# Side-chain changes at a nanobody interface with FliT

The starting design was a 122-residue nanobody (VHH) set against a largely helical surface of the flagellar protein FliT from Gammaproteobacteria.

Target sequence: MPSRQQHWEAIVALSRRMQSLAREGQWDEVTALELQRRNDMEAFFSRQVTADEAEFIAEGIREVMDLDRETMVRCAAAREETGKQAGVVHQGRRMEAAYNGNR

Starting nanobody: QVQLVESGGGLVQAGASLRLSCAASGSTSDYILQIFGWYRQAPGKQRELVAAINVVFDIKNYADSVKGRFTISRDRAKNMVYLQMNSLKPEDTAVYYCNFRAWDRGKSEESWGQGTQVTVSS

Predicted structure:
Amino acid sequence: MPSRQQHWEAIVALSRRMQSLAREGQWDEVTALELQRRNDMEAFFSRQVTADEAEFIAEGIREVMDLDRETMVRCAAAREETGKQAGVVHQGRRMEAAYNGNR
Amino acid sequence: QVQLVESGGGLVQAGASLRLSCAASGSTSDYILQIFGWYRQAPGKQRELVAAINVVFDIKNYADSVKGRFTISRDRAKNMVYLQMNSLKPEDTAVYYCNFRAWDRGKSEESWGQGTQVTVSS
């Protein structure tokens, strides 16, 4: 059974894989991993966050937000060039809306 | 420090719907991990989580007893959190509390509202 921290680190690792795939232009795979990450986050956050784990979760969120920002920039550039990455655009807009709501 | 004010409770019959609102005020932008939650406490019972939302990822979670009937949502522009409660049962009778928990680099915060009564008659 993975520890709570191991589970969280696996979620963060999905975001690093998404960035790597985005750098290669593999947008269908980025979309698939975003769905997997969303499902894993739903499972992870079904248990309340405790003080013991809040720091590693917060640091992981910061990393994920930084990685996702790069993925969104690359998605926008690819969309401008081709105008055809609807799946990636849809997910990028969802992440951007969530992030902007916290400001 | 975030302040929370709930509204929308009342007395309804089984099968009815209610929408609870939670108005959040104060600064929340300083925290990377932020979770709003709805809890409830029936007389003689422990306070229990009903629904929660992680605001960065819009990740929502529900107690098994309310899945498919209750929906948590957030209006980011108005800094509001809602609980839509459908198909209400007498077992849903409780005081409902809005909760905010947040963490960032060496600091944390937790806030509770004063609660709003929901009573479901059979």

Numbering is sequential along each chain and follows no antibody scheme. All structures and outcomes here came from computational prediction, not from experiment.

The binder's CDR1 laid Ile32 and Leu33 on the target helix spanning Ile57 to Met65. From CDR2, Phe57 rested against target Met41, Ile61 and Val64, with binder Ile59 nearby on target Met41, Glu42 and Phe45. In CDR3, Arg101 hydrogen-bonded to the backbone of target Val49, and Asp104 paired with target Arg62. This sequence was the first working design, against which variants were compared until one replaced it.

## 1. F57I + N61L + R105I

F57I + N61L + R105I ranked far worse, and no reliable pose emerged. The changes removed the binder's aromatic ring at 57, the asparagine against target Ser46 and a salt bridge to target Glu59. Their effects could not be separated.

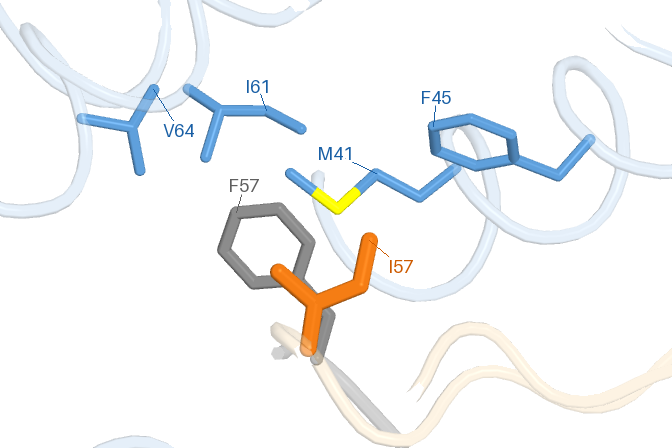
F57I near target Met41, Phe45, Ile61 and Val64, overlaid on the earlier pose, with the old side chain gray, the new one orange and target residues blue. Only one of the repeated predictions is pictured each time, with dashes for its possible hydrogen bonds; only those that persist from model to model count as bonds in the text.

## 2. D58Y + R101L

With D58Y + R101L, predicted affinity was much lower and the binder's placement was uncertain. Binder Asp58 had lacked a consistent partner, but Arg101 had bonded to the target's Val49 backbone. A leucine side chain cannot do that, which may have contributed.

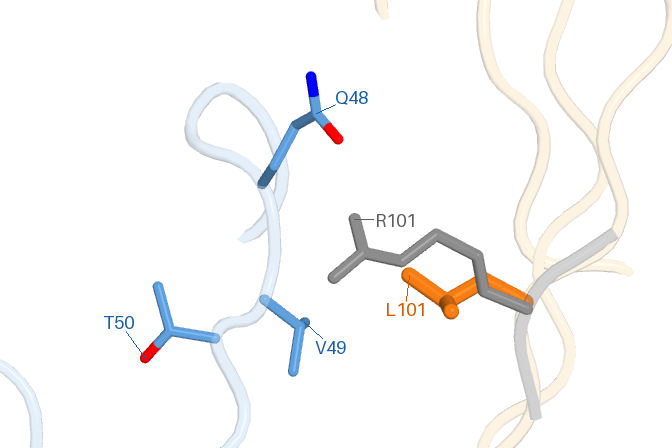
R101L on the earlier pose, beside target Gln48, Val49 and Thr50.

## 3. S29Y + N61Q + R101T

S29Y + N61Q + R101T was predicted to bind far more weakly, without a dependable pose. Binder Ser29 had made no lasting contact, and glutamine kept the amide at 61. Threonine at 101, however, was probably too short to reach the target's Val49 backbone.

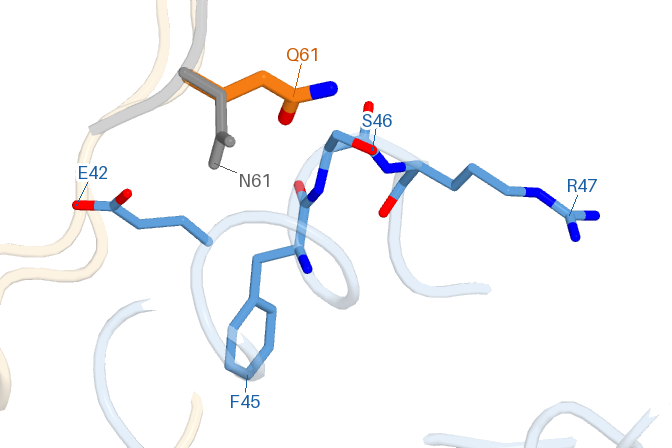
N61Q on the earlier pose, near target Glu42, Phe45, Ser46 and Arg47.

## 4. V56A + N61R

V56A + N61R ranked better and became the working design. Where binder Asn61 had only rested on target Ser46, arginine hydrogen-bonded to its backbone and extended to target Arg47. Binder Ala56 merely grazed target Ile61 and Met65, giving up valine's packing on Met65. The long hydrogen-bond donor was the likelier source of the gain, although it was not tested alone.

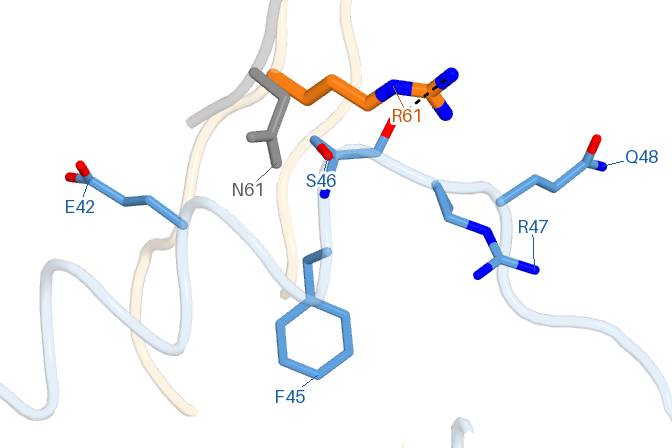
N61R with target Glu42, Phe45, Ser46, Arg47 and Gln48.

## 5. Q34K + A56V + D58N

The predicted effect of Q34K + A56V + D58N was negative. Binder Lys34 gained a hydrogen bond to target Asn102, and Val56 packed against target Ile61 and Asn102. Binder Asn58 lost aspartate's faint contact with target Arg38. Removing a negative charge near that arginine may have mattered, but the mostly added contacts did not explain the decline.

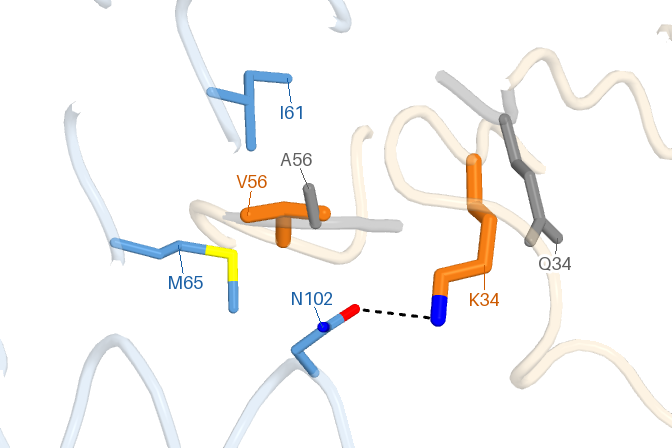
A56V and Q34K with target Ile61, Met65 and Asn102.

## 6. I32V + R61I

Predicted binding was sharply reduced by I32V + R61I, and the complex could not be modelled with confidence. Valine shortened the binder side chain lying on target Ala58, Ile61 and Arg62. Isoleucine at binder position 61 offered no side-chain donor for the target's Ser46 backbone.

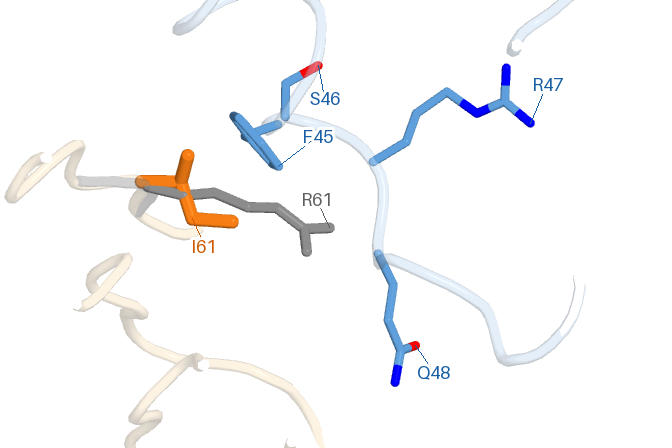
R61I on the earlier pose, with target Phe45, Ser46, Arg47 and Gln48.

## 7. I32V + R61N + R101N

I32V + R61N + R101N ranked far worse and gave no trustworthy pose. Besides trimming binder position 32, it replaced the arginines that bonded to the target backbone at Ser46 and Val49. Asparagine can donate hydrogen bonds but presumably lacked the reach.

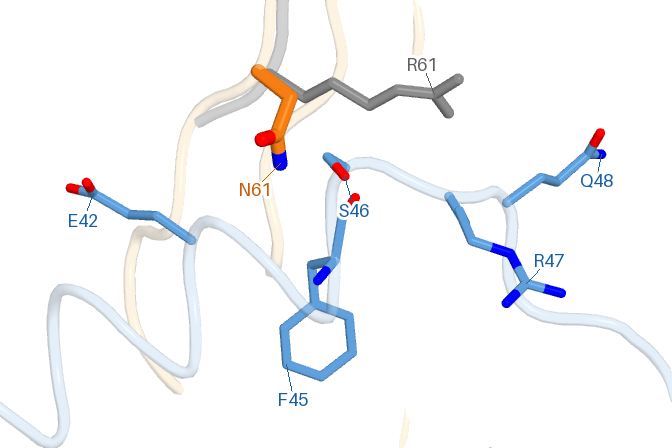
R61N on the earlier pose, near target Glu42, Phe45, Ser46, Arg47 and Gln48.

## 8. F57A + R101K

For F57A + R101K, predicted affinity fell steeply and the pose was unresolved. Alanine removed the binder ring that had covered target Met41, Ile61 and Val64. Lysine retained the charge at binder position 101, though not arginine's flat, multi-donor tip. Either loss could have been responsible.

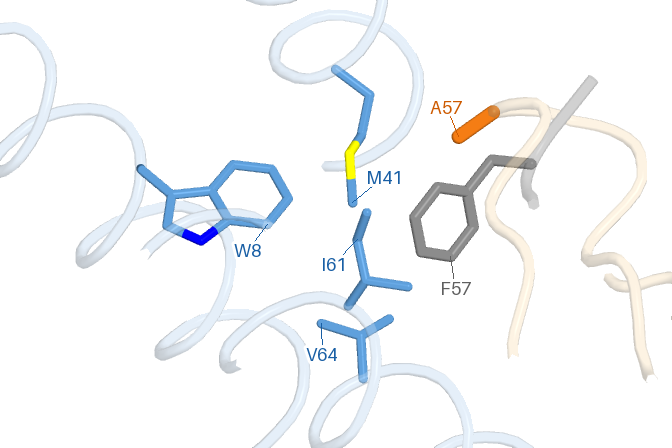
F57A with target Trp8, Met41, Ile61 and Val64.

## 9. L33I + D58L + D104G

L33I + D58L + D104G had a strongly negative predicted effect, leaving no credible pose. Binder Leu33 had fitted against target Ala54, Ile57, Ala58 and Ile61, and isoleucine branches differently. The other changes removed binder carboxylates, one near target Arg38 and one paired with target Arg62.

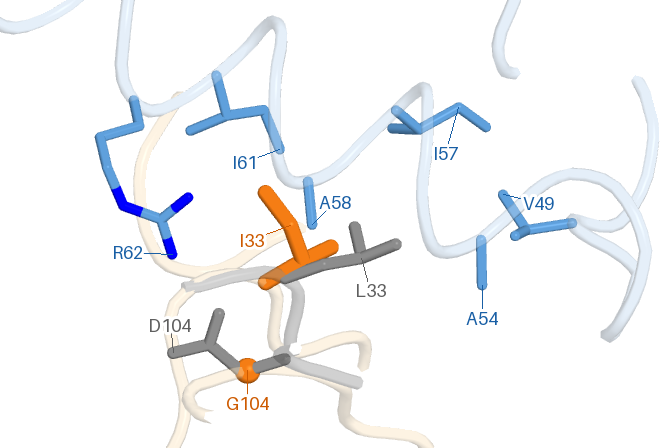
L33I and D104G on the earlier pose, with target Val49, Ala54, Ile57, Ala58, Ile61 and Arg62.

## 10. I32V + I59L + R105S

I32V + I59L + R105S was predicted to bind more weakly. Binder Val32 kept isoleucine's partners, while Leu59 stayed on target Met41 and Phe45 and exchanged Glu42 for Arg38. Binder Ser105 removed a like charge near target Arg62 but made only glancing contact. The contacts offered no clear cause.

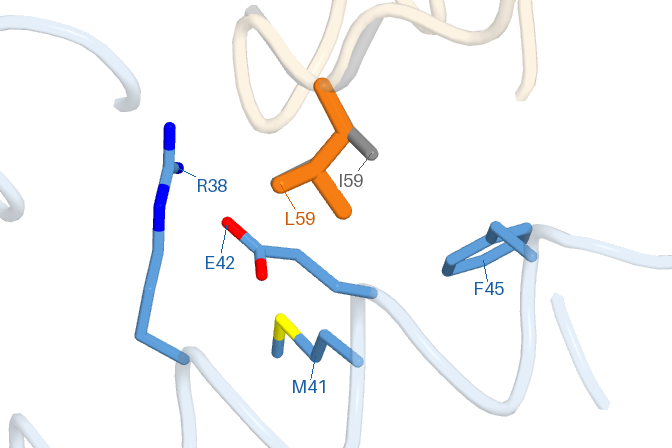
I59L with target Arg38, Met41, Glu42 and Phe45, the old binder overlaid on the new pose.

## 11. I32E + A56I + D58S

I32E + A56I + D58S ranked much worse. Binder Glu32 formed a salt bridge with target Arg62 but lost the packing on target Ile61. Binder Ile56 did reach that isoleucine, while Ser58 left target Arg38 and brushed Asn102. A charge at 32 may have been a poor substitute for hydrophobic cover.

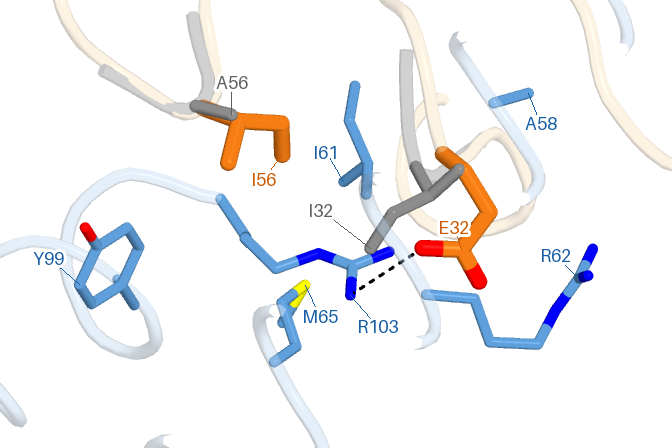
I32E and A56I with target Ala58, Ile61, Arg62, Met65, Tyr99 and Arg103, the old binder overlaid on the new pose.

## 12. N54P + F57L

With N54P + F57L, predicted binding was greatly reduced and no pose was convincing. Proline replaced a binder asparagine lying on target Phe45 and could have distorted CDR2. Leucine kept position 57 hydrophobic but lacked phenylalanine's broad, flat surface.

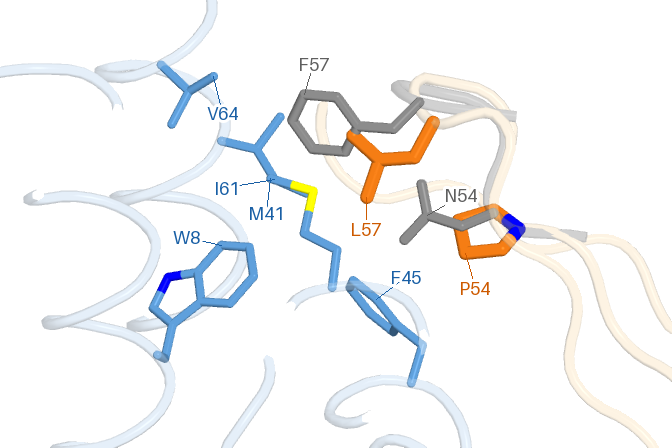
F57L and N54P with target Trp8, Met41, Phe45, Ile61 and Val64.

## 13. I32V + N54M + A56V

Predicted affinity was higher with I32V + N54M + A56V, which became the working design. Binder Met54 met target Phe45, as asparagine had, but with a flexible nonpolar side chain suited to an aromatic ring. Binder Val56 packed on target Ile61 and Met65, and Val32 added Met65 to its partners. Fuller hydrophobic coverage plausibly explained the combined gain.

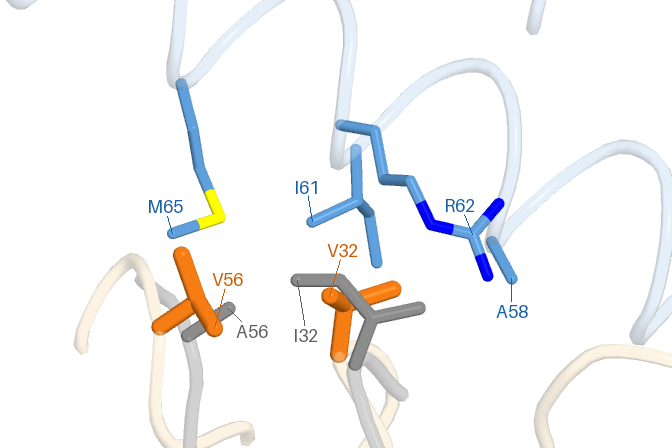
I32V and A56V with target Ala58, Ile61, Arg62 and Met65.

## 14. V32I + V56S + F57I

V32I + V56S + F57I ranked far worse. Binder Ile57 reached target Phe45 and Ile61 but lost Met41, Val64 and a backbone hydrogen bond to Arg38. Binder Ser56 scarcely met the target, and Ile32 lacked valine's contact with target Ile61. The loss of packing suggested that this patch needed the ring and its nonpolar neighbor.

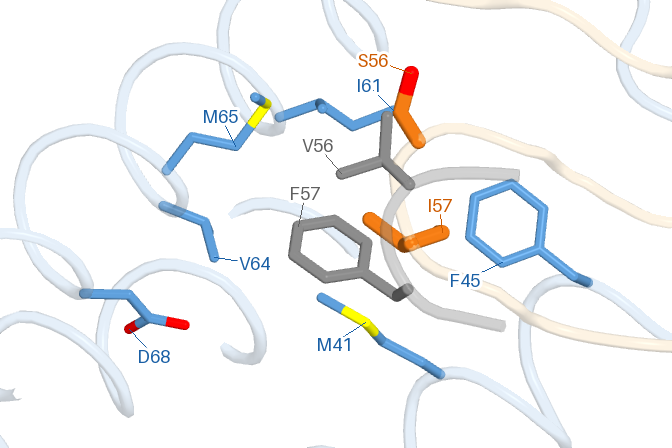
F57I and V56S with target Met41, Phe45, Ile61, Val64, Met65 and Asp68.

## 15. F57T + R61G + D104S

F57T + R61G + D104S was predicted to bind much more weakly, and its pose was indeterminate. The binder gave up its ring at 57, its hydrogen bond to target Ser46 and its salt bridge to target Arg62 together, so none could be singled out.

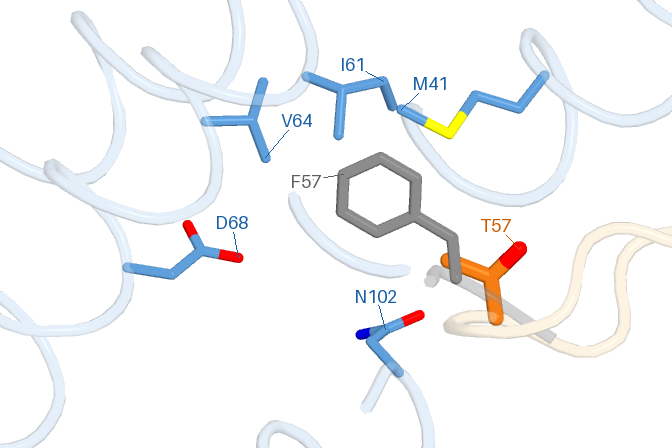
F57T with target Met41, Ile61, Val64, Asp68 and Asn102.

## 16. L33I + I35E + V56A

L33I + I35E + V56A lowered predicted affinity. Binder Ile33 no longer reached target Ile61, Glu35 left target Val49 and only skimmed Gln48, and Ala56 lost target Met65. New hydrogen bonds from binder Arg61 and Arg101 apparently did not offset the thinner hydrophobic packing.

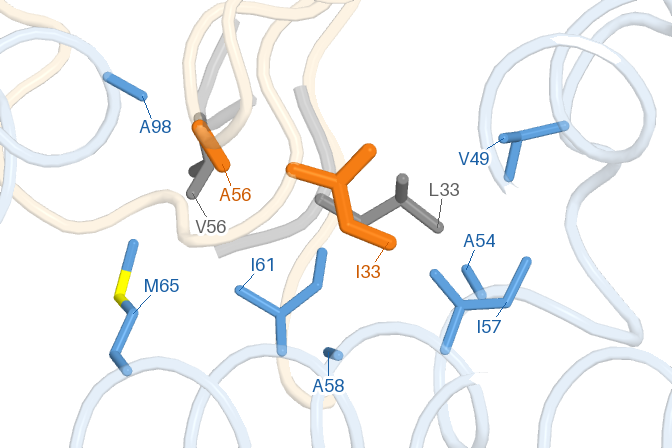
L33I and V56A with target Val49, Ala54, Ile57, Ala58, Ile61, Met65 and Ala98.

## 17. V32I + Q34K + I59L

Predicted binding improved with V32I + Q34K + I59L, and this became the working design. Unlike glutamine, binder Lys34 hydrogen-bonded to both the side chain and backbone of target Asn102. Binder Ile32 added a backbone bond to that residue and Val56 packed against it, while Leu59 kept isoleucine's partners. This network probably helped, but Lys34 had also appeared in the lower-ranked variant 5, so context evidently mattered.

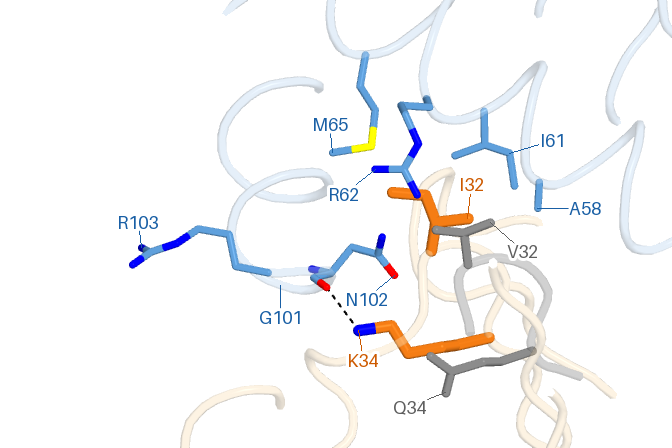
V32I and Q34K with target Ala58, Ile61, Arg62, Met65, Gly101, Asn102 and Arg103.

## 18. K34L + I53V

K34L + I53V ranked worse and was not carried forward. Binder Leu34 made no persistent contact, and Ile32 and Val56 also lost target Asn102. Binder position 53 only grazed target Phe45 with either side chain, so losing the lysine's amine was the more likely cause.

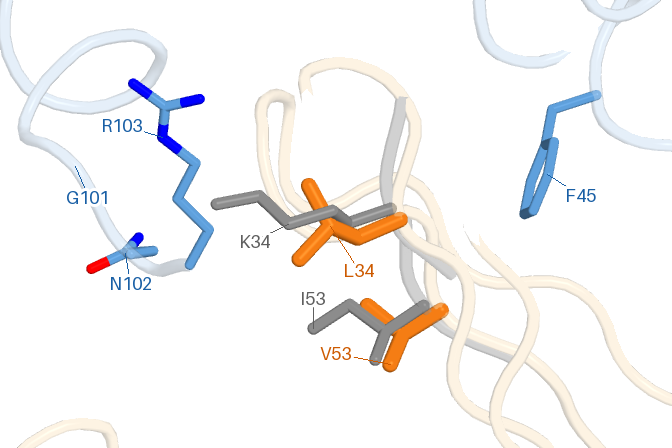
K34L and I53V with target Phe45, Gly101, Asn102 and Arg103.

## Best design

Variant 17 was the best overall. It ranked far better than the start and had a confidently predicted interface. Its net changes were Q34K + N54M + I59L + N61R, since positions 32 and 56 had returned to their original residues.

Final nanobody: QVQLVESGGGLVQAGASLRLSCAASGSTSDYILKIFGWYRQAPGKQRELVAAIMVVFDLKRYADSVKGRFTISRDRAKNMVYLQMNSLKPEDTAVYYCNFRAWDRGKSEESWGQGTQVTVSS

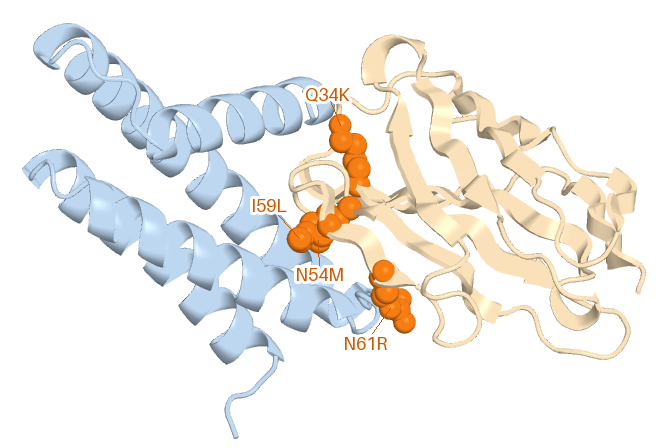
The final complex, with the target pale blue, the binder pale orange and side chains differing from the start shown as orange spheres.

## What the predictions favor against FliT

The predictions favored a hydrophobic core centered on binder Phe57, covering target Met41, Ile61 and Val64. Around it, they favored Leu33, isoleucine or valine at 32, and Val56 against the helix bearing target Ile61. Binder Ile35, Met54 and an aliphatic residue at 59 covered target Phe45 and its neighbors.

At the rim, the preferred binder residues were long hydrogen-bond donors: Arg61 for the target's Ser46 backbone, Arg101 for its Val49 backbone and Lys34 for its Asn102. Binder Asp104 supplied a counter-charge to target Arg62.

The models argued against smaller side chains at binder position 57, glutamate at 32 or 35, and isoleucine at 33. Every variant that replaced binder Asp58, Arg61, Arg101 or Asp104 also ranked worse. Because changes always came in groups, these preferences are inferences, best supported for Phe57 and Arg101.